The antibody Fv covered a largely helical surface of an acyl carrier protein from Actinomycetes, where alanines and leucines form a nonpolar patch bordered by aspartates and an arginine.

Target sequence: MDRVYDRLVTLLSDKFEVDPGQIGPDVTLDELALDSLAVVELYVTLQEEWQVPLDDSAAAADLTVTDVARAVTALLDTTGPSTGHEAVQ

Starting Fv: VH: EVQLVQSGAEVKKPGSSVKVSCKASGGSSGWVVFSWVRQAPGQGLEWMGGIFTKVGAPNYAQKFQGRVTITADESTSTAYMELSSLRSEDTAVYYCARFNILRGLPVSWGQGTLVTVSS VL: NFMLTQPHSVSESPGKTVTISCTRSSGSIDYNDVYWYQQRPGSAPTTVIYRHNKRPSGVPDRFSGSIDSSSNSASLTISGLKTEDEADYYCQSSEGVYSPWVFGGGTKLTVL

This is the structural model for those sequences.
Amino acid sequence: MDRVYDRLVTLLSDKFEVDPGQIGPDVTLDELALDSLAVVELYVTLQEEWQVPLDDSAAAADLTVTDVARAVTALLDTTGPSTGHEAVQ
Amino acid sequence: EVQLVQSGAEVKKPGSSVKVSCKASGGSSGWVVFSWVRQAPGQGLEWMGGIFTKVGAPNYAQKFQGRVTITADESTSTAYMELSSLRSEDTAVYYCARFNILRGLPVSWGQGTLVTVSS
Amino acid sequence: NFMLTQPHSVSESPGKTVTISCTRSSGSIDYNDVYWYQQRPGSAPTTVIYRHNKRPSGVPDRFSGSIDSSSNSASLTISGLKTEDEADYYCQSSEGVYSPWVFGGGTKLTVL
Repeated sequence: MDRVYDRLVTLLSDKFEVDPGQIGPDVTLDELALDSLAVVELYVTLQEEWQVPLDDSAAAADLTVTDVARAVTALLDTTGPSTGHEAVQ
Repeated sequence: EVQLVQSGAEVKKPGSSVKVSCKASGGSSGWVVFSWVRQAPGQGLEWMGGIFTKVGAPNYAQKFQGRVTITADESTSTAYMELSSLRSEDTAVYYCARFNILRGLPVSWGQGTLVTVSS
Repeated sequence: NFMLTQPHSVSESPGKTVTISCTRSSGSIDYNDVYWYQQRPGSAPTTVIYRHNKRPSGVPDRFSGSIDSSSNSASLTISGLKTEDEADYYCQSSEGVYSPWVFGGGTKLTVL
């Protein structure tokens, strides 16, 4: 039920044409054969889709799919809704 | 292996403030969280707050909101926790802990800093 | 916004196996990583399990962690108990990826 992870899997399979059978939580980006240009494009796509500052300091080929999802989720936690409500998402 | 070294023990009077430092050695990045956890004598671990160094945005436990300030200096790999308006109930060992968000590494713990609040 | 409940104490003989439970009061135990910390008397905590079931370098493989979705709980299992395992053990999870943190109340393990 991790929304970011599930979307990342979909992006990898659809936009980056990664074989869905190769995608898993502990698989690294280089094990998925993403070259440096593809990693940059992935990060730009994630940054735009989630509206988070996922810059190249987070880019490393030895990160797992879970690691990337966790980075996006952590940035979402810090850019969340305005203060003053317990209903902040 | 990251090691966390905290500043030394302090004895404080009620109503004063204390600032504890926590220096990481062995590397750092903007993708770490420093958390502050305290333990009163004979008690369990209590989270006080933390700071995500990537954005410099602290998050505080509601119990400490308004009394605690958590900051970090990335250039020195050091986090700080300042607790104001000290009371005798604040007598505790204060721990820093460091978590690498980007790589999901194990939490590292500092050695602890005893703060004694007495008149 | 949740509590983690641990037994106050457990005891077992050297060489045996003990399991320490950590039950989450609301929300699913599955969604946020569970950590286990060992704290010997007079010492700082150390991490023995991270991300549910992973061991840091240097932690013996007789320490293991698991999750049970049906009971909404995590468990720390220590097999082949040694007297040096006598310590307080805390589980911890979070509401988000990294904060706020919630600790269990701690479990005193006695090795008799």

All structures and binding effects here were computed with a model, not measured. Numbering is sequential along each chain rather than by an antibody scheme. Binder residues are marked VH or VL, and unmarked residues belong to the target.

In the starting model, VH W31, VH F52 and VH L102 covered the nonpolar patch, while VH K54 and VH R103 formed salt bridges with D55 and D62. VL V97 lay along the helix bearing R70, T73 and A74. Each mutant was built on and compared with the reference, meaning the best design so far.

According to the structural model, VH V55G greatly decreased binding. The valine, in CDR-H2, had rested against T78, and without it the Fv could not be placed reliably on the target. Glycine removes that packing and frees the backbone, either of which may have mattered.

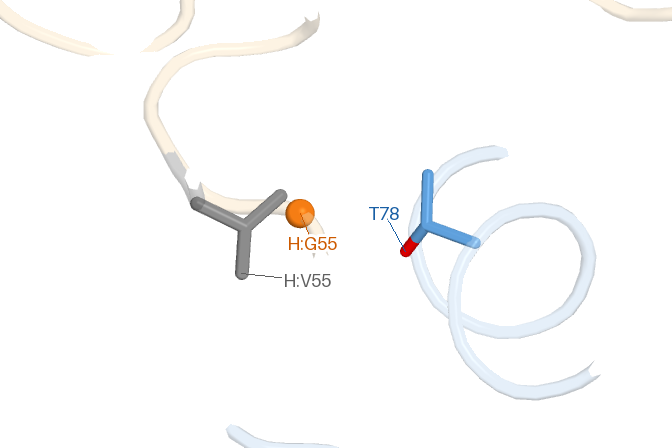
VH V55G beside T78, with the old side chain in gray, the new residue in orange and the target in blue. Throughout, dashed lines are the polar contacts of just the one model drawn; the description keeps to bonds found in a majority of the models.

For predicted binding, VH F52T was very harmful. This CDR-H2 phenylalanine had spanned A74, L75 and T78, and the mutant had no dependable binding arrangement. A small, polar threonine probably could not cover the same stretch of helix.

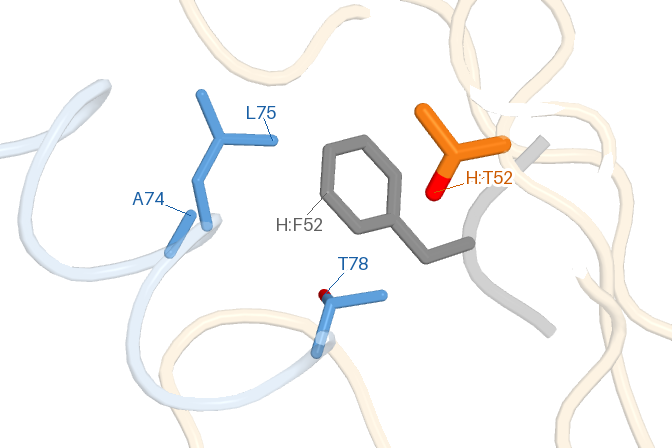
VH F52T with A74, L75 and T78.

The modelled interface for VH V55N was worse than that of the reference. Asparagine replaced the packing against T78 with a hydrogen bond, while VH I101 lost its backbone hydrogen bond to R70. Together with the glycine result, this suggested that nonpolar contact suits the position, even though threonine offers a hydroxyl as well as a methyl group.

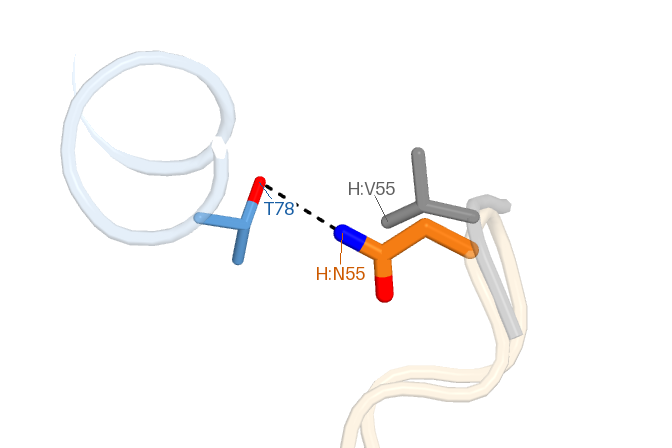
VH V55N beside T78.

The VH P58T mutant was expected to bind more avidly, and it became the reference. The CDR-H2 proline had made no consistent contact, and threonine only grazed H85 and E86. However, the Fv shifted, bringing VH A57 against T78 and giving VH L102 a backbone hydrogen bond to R70. Proline restricts backbone geometry, so replacing it may have let the loop settle differently.

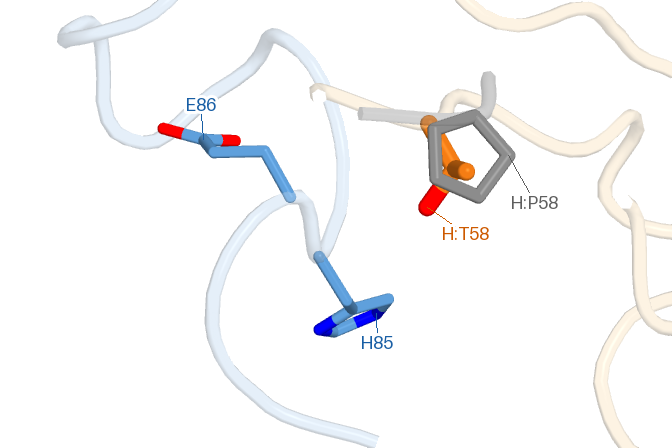
VH P58T near H85 and E86.

In the model, VH G104R sharply decreased binding. The CDR-H3 glycine had only brushed R70. Arginine formed a salt bridge with D67 but also pressed its positive charge against R70. The Fv moved, VH I101 and VH L102 lost their backbone hydrogen bonds to R70, and VH I101 came away from A74. The new ion pair apparently could not repay the crowding and repulsion.

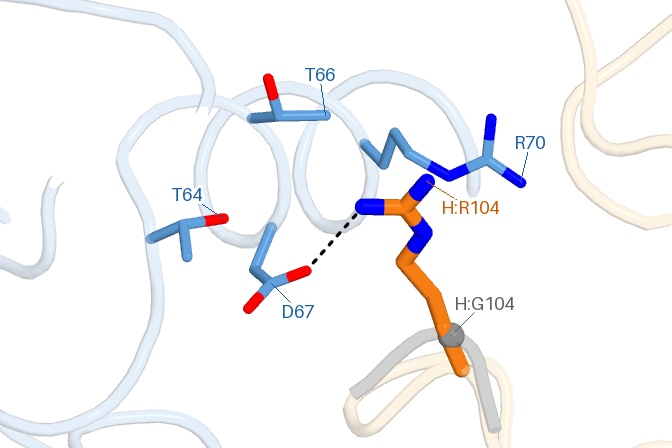
VH G104R with T64, T66, D67 and R70.

For computed binding, VL Y98K was harmful. The CDR-L3 tyrosine had lain against A74 and T78. Lysine kept T78 but left A74 and paired with E86. Elsewhere, VL K54 gained a salt bridge to D26, while VL V97 lost its packing with R70 and T73. Exposed salt bridges compete with water, which may explain why they did not make up for lost contact along the helix.

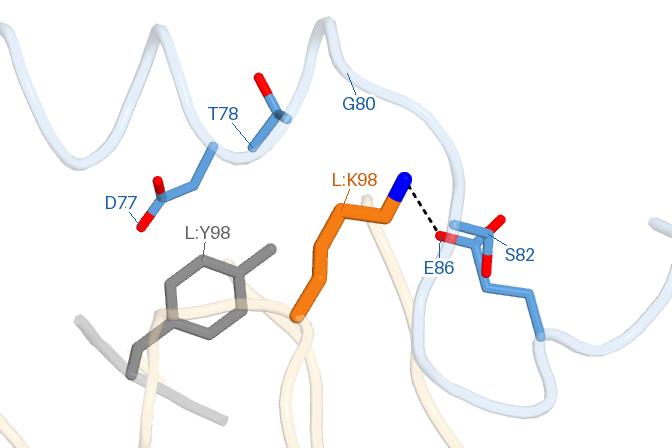
VL Y98K near D77, T78 and E86, with the old binder laid onto the new pose.

The predicted interface for VH T58S was about equal to that of the reference, so threonine stayed. Serine skimmed E86 and A87 where threonine had skimmed H85 and E86. The threonine methyl group therefore seemed to contribute little.

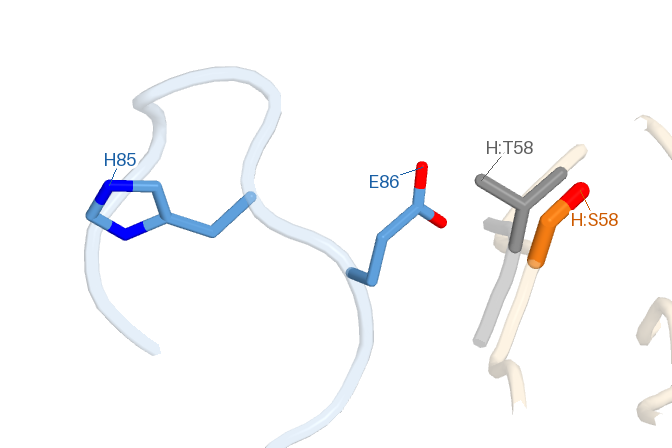
VH T58S near H85 and E86.

The VH T58V mutant was expected to bind much as the reference did, and it was not kept. Valine resembles threonine in shape but lacks its hydroxyl, and it gave up the faint contacts with H85 and E86. With threonine, serine and valine performing alike, the earlier gain most plausibly came from removing proline.

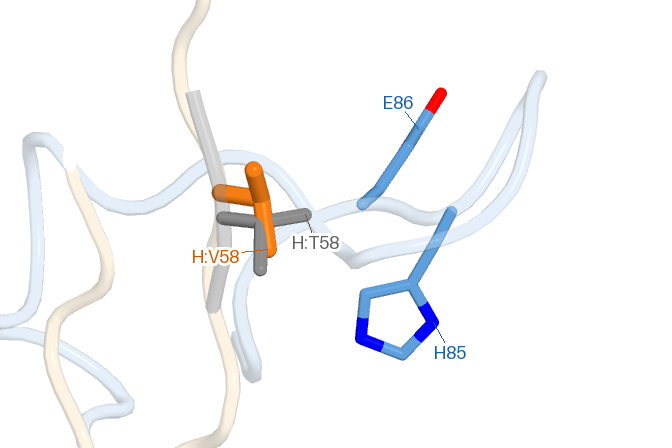
VH T58V near H85 and E86.

According to the model, VH R103Y + VL G96R greatly decreased binding. In CDR-H3, tyrosine stayed against L63 but traded the salt bridge with D62 for a hydrogen bond and packing. In CDR-L3, arginine leaned on D77, which glycine had scarcely reached, and hydrogen-bonded to S82. The Fv shifted, and R70 gained a salt bridge with VL D33 but lost its backbone bond with VH L102. Losing the charge pair at D62 was a plausible cause, although neither change was tried alone.

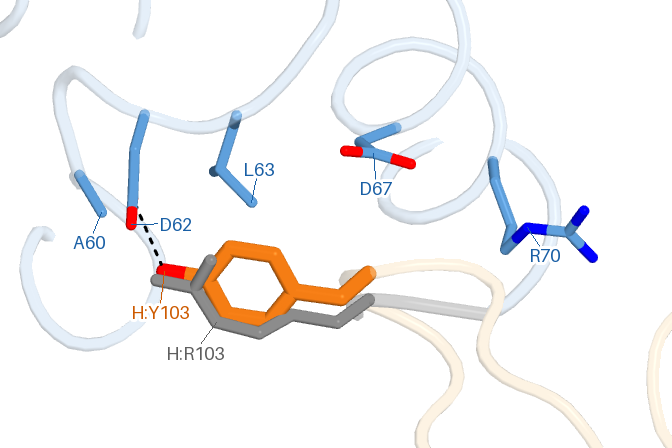
VH R103Y with A60, D62, L63, D67 and R70.

For predicted binding, VH T58D + VH L102E was very harmful. The aspartate turned a light touch on H85 and E86 into a close approach between negative charges at E86. The glutamate in CDR-H3 kept the backbone bond to R70 but lost leucine's packing with A58 and L63. Both repulsion and lost nonpolar contact could have contributed, and their shares could not be separated.

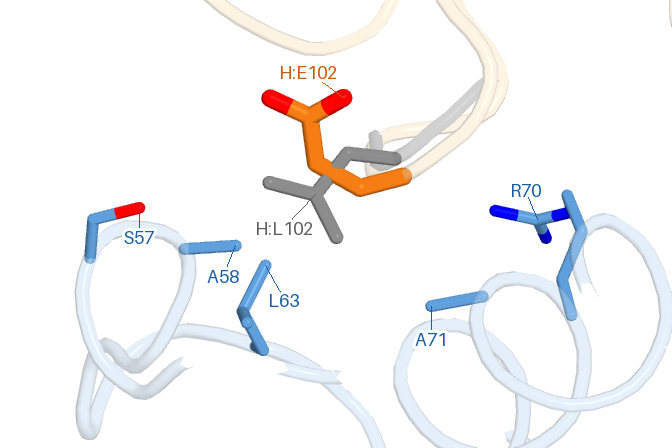
VH L102E with S57, A58, L63, R70 and A71.

The computed interface for VH A57K + VH R103G was far worse than that of the reference. The CDR-H2 alanine had sat against T78, while the arginine had paired with D62 and covered L63. No trustworthy complex emerged. Lysine may have been too long for its site, and glycine could not supply arginine's side-chain contacts, but neither could be singled out.

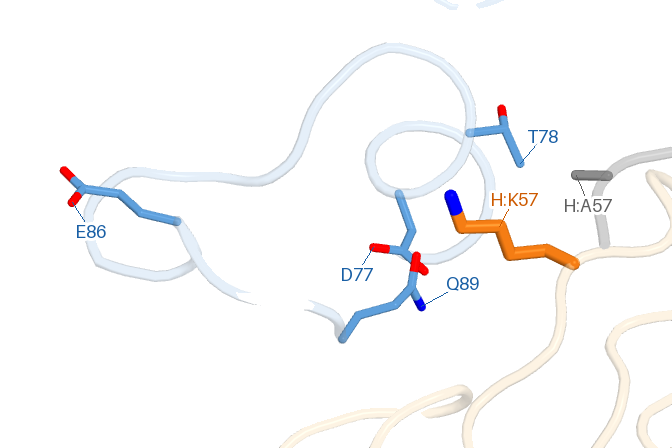
VH A57K with D77, T78, E86 and Q89.

The VH W31V mutant was expected to bind far less avidly than the reference. This CDR-H1 tryptophan had contacted L54, A58, A71 and L75 and hydrogen-bonded to S57. With valine, the model found no convincing placement. Tryptophan combines a broad nonpolar face with a hydrogen-bond donor, so the much smaller valine probably left the patch poorly covered.

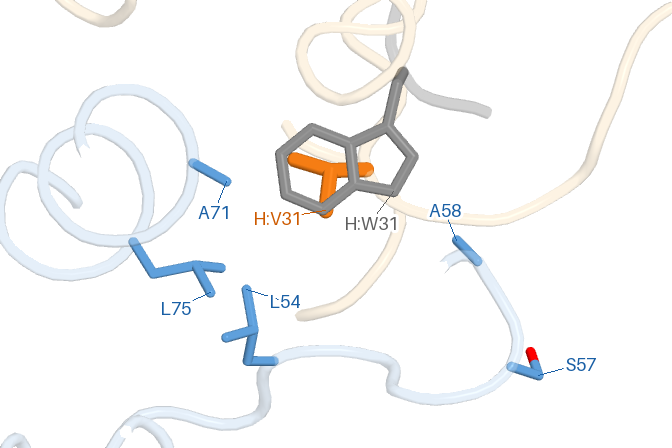
VH W31V with L54, S57, A58, A71 and L75.

In the structural model, VH L102R severely decreased binding. Leucine had nestled against A58 and L63, with a backbone bond to R70, whereas the mutant's position on the target was uncertain. A long, charged side chain probably fitted this nonpolar spot badly, a reading consistent with the earlier mutant that carried glutamate here.

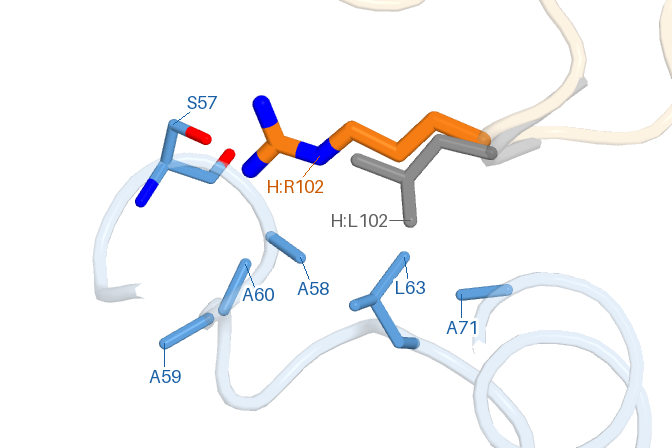
VH L102R near A58, L63 and A71, with the mutant laid onto the earlier design's pose.

For modelled binding, VH I101Y + VH R103D was very harmful. The CDR-H3 isoleucine had fitted against R70 and A74 and made a backbone bond to R70, while the arginine had engaged D62 and L63. The mutant gave no reliable structure to inspect. Tyrosine might have crowded the helix, and aspartate might have repelled D62. Every mutant lacking VH R103 fared badly, but each carried a second change.

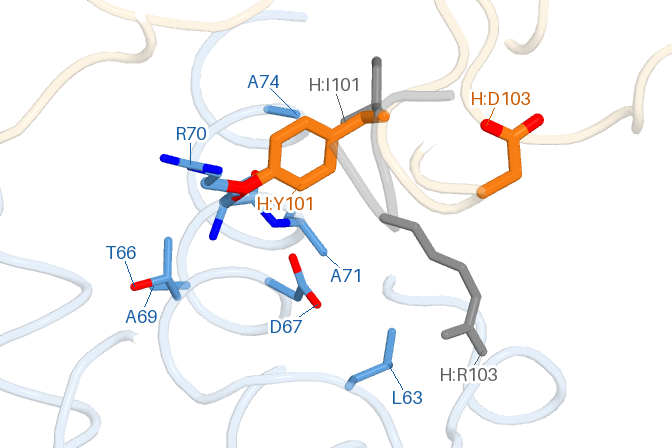
VH I101Y + VH R103D near L63, D67, R70 and A74.

The predicted interface for VL Y98F was better than that of the reference, and the change was carried forward. Without the hydroxyl, the ring kept T78 and left A74, and the residue gained a backbone hydrogen bond to D77. As the Fv shifted, VH G56 and VH T58 made backbone-to-backbone hydrogen bonds with E86 and G84, respectively, and the VH T58 side chain also bonded to the G84 backbone. VH L102 lost its bond to R70. The benefit may thus have been indirect, with phenylalanine preserving the ring that lysine lacked while letting CDR-H2 meet the target's C-terminal tail.

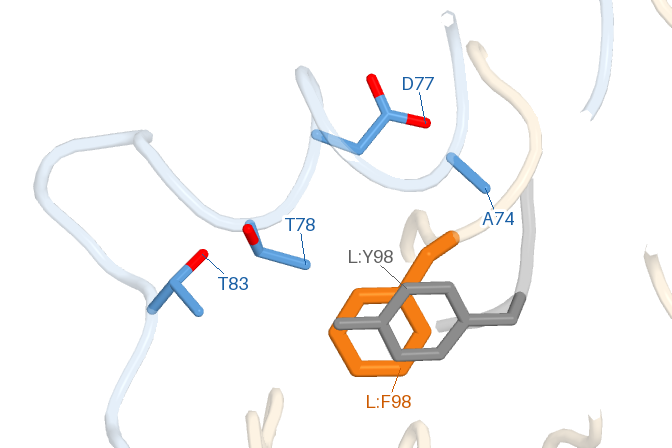
VL Y98F with A74, D77, T78 and T83.

The VL R51K + VL G96S mutant was expected to bind more avidly, and it became the reference. In CDR-L2, arginine had paired with D67 while sitting near the like-charged R70. Lysine lost that pairing and remained near R70. In CDR-L3, serine turned glycine's glancing contact with D77 into a hydrogen bond. VH I101 packed against R70, VH L102 recovered its backbone bond there, and VL F98 settled against D77, although VL D33 lost a salt bridge to R70. The serine bond offered an appealing explanation, but the credit belonged to the pair.

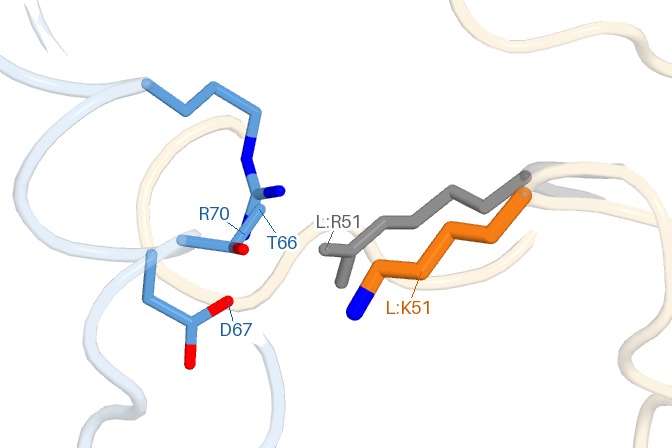
VL R51K with T66, D67 and R70.

The best design overall was VH P58T + VL R51K + VL G96S + VL Y98F. It was predicted to bind far better than the starting Fv, and its interface was modelled with confidence.

Final Fv: VH: EVQLVQSGAEVKKPGSSVKVSCKASGGSSGWVVFSWVRQAPGQGLEWMGGIFTKVGATNYAQKFQGRVTITADESTSTAYMELSSLRSEDTAVYYCARFNILRGLPVSWGQGTLVTVSS VL: NFMLTQPHSVSESPGKTVTISCTRSSGSIDYNDVYWYQQRPGSAPTTVIYKHNKRPSGVPDRFSGSIDSSSNSASLTISGLKTEDEADYYCQSSESVFSPWVFGGGTKLTVL

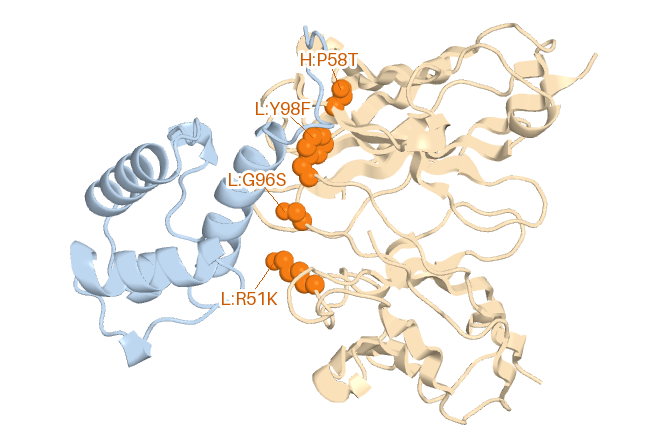
The whole final complex, with the target in pale blue, the binder in pale orange and side chains that differ from the start as orange spheres.

For this target, the predictions favored large aromatic side chains at VH W31 and VH F52 over the alanine and leucine patch, supported by aliphatic ones: VH V55 against T78, VH L102 against A58, and probably VH I101 against R70 and A74. At the acidic rim, the best model retained positive charges at VH K54, VH R103 and VL K54, facing D55, D62 and D26, although none was tested alone.

The predictions also favored threonine, serine or valine over proline at VH position 58, and phenylalanine at VL position 98, beside VL V97 on the helix. A small hydrogen-bonding serine at VL position 96 was favored together with lysine at VL position 51. They argued against shrinking the aromatic anchors, putting polar or charged groups on the nonpolar contacts, crowding R70 with arginine at VH position 104, and giving up helix packing for a new salt bridge.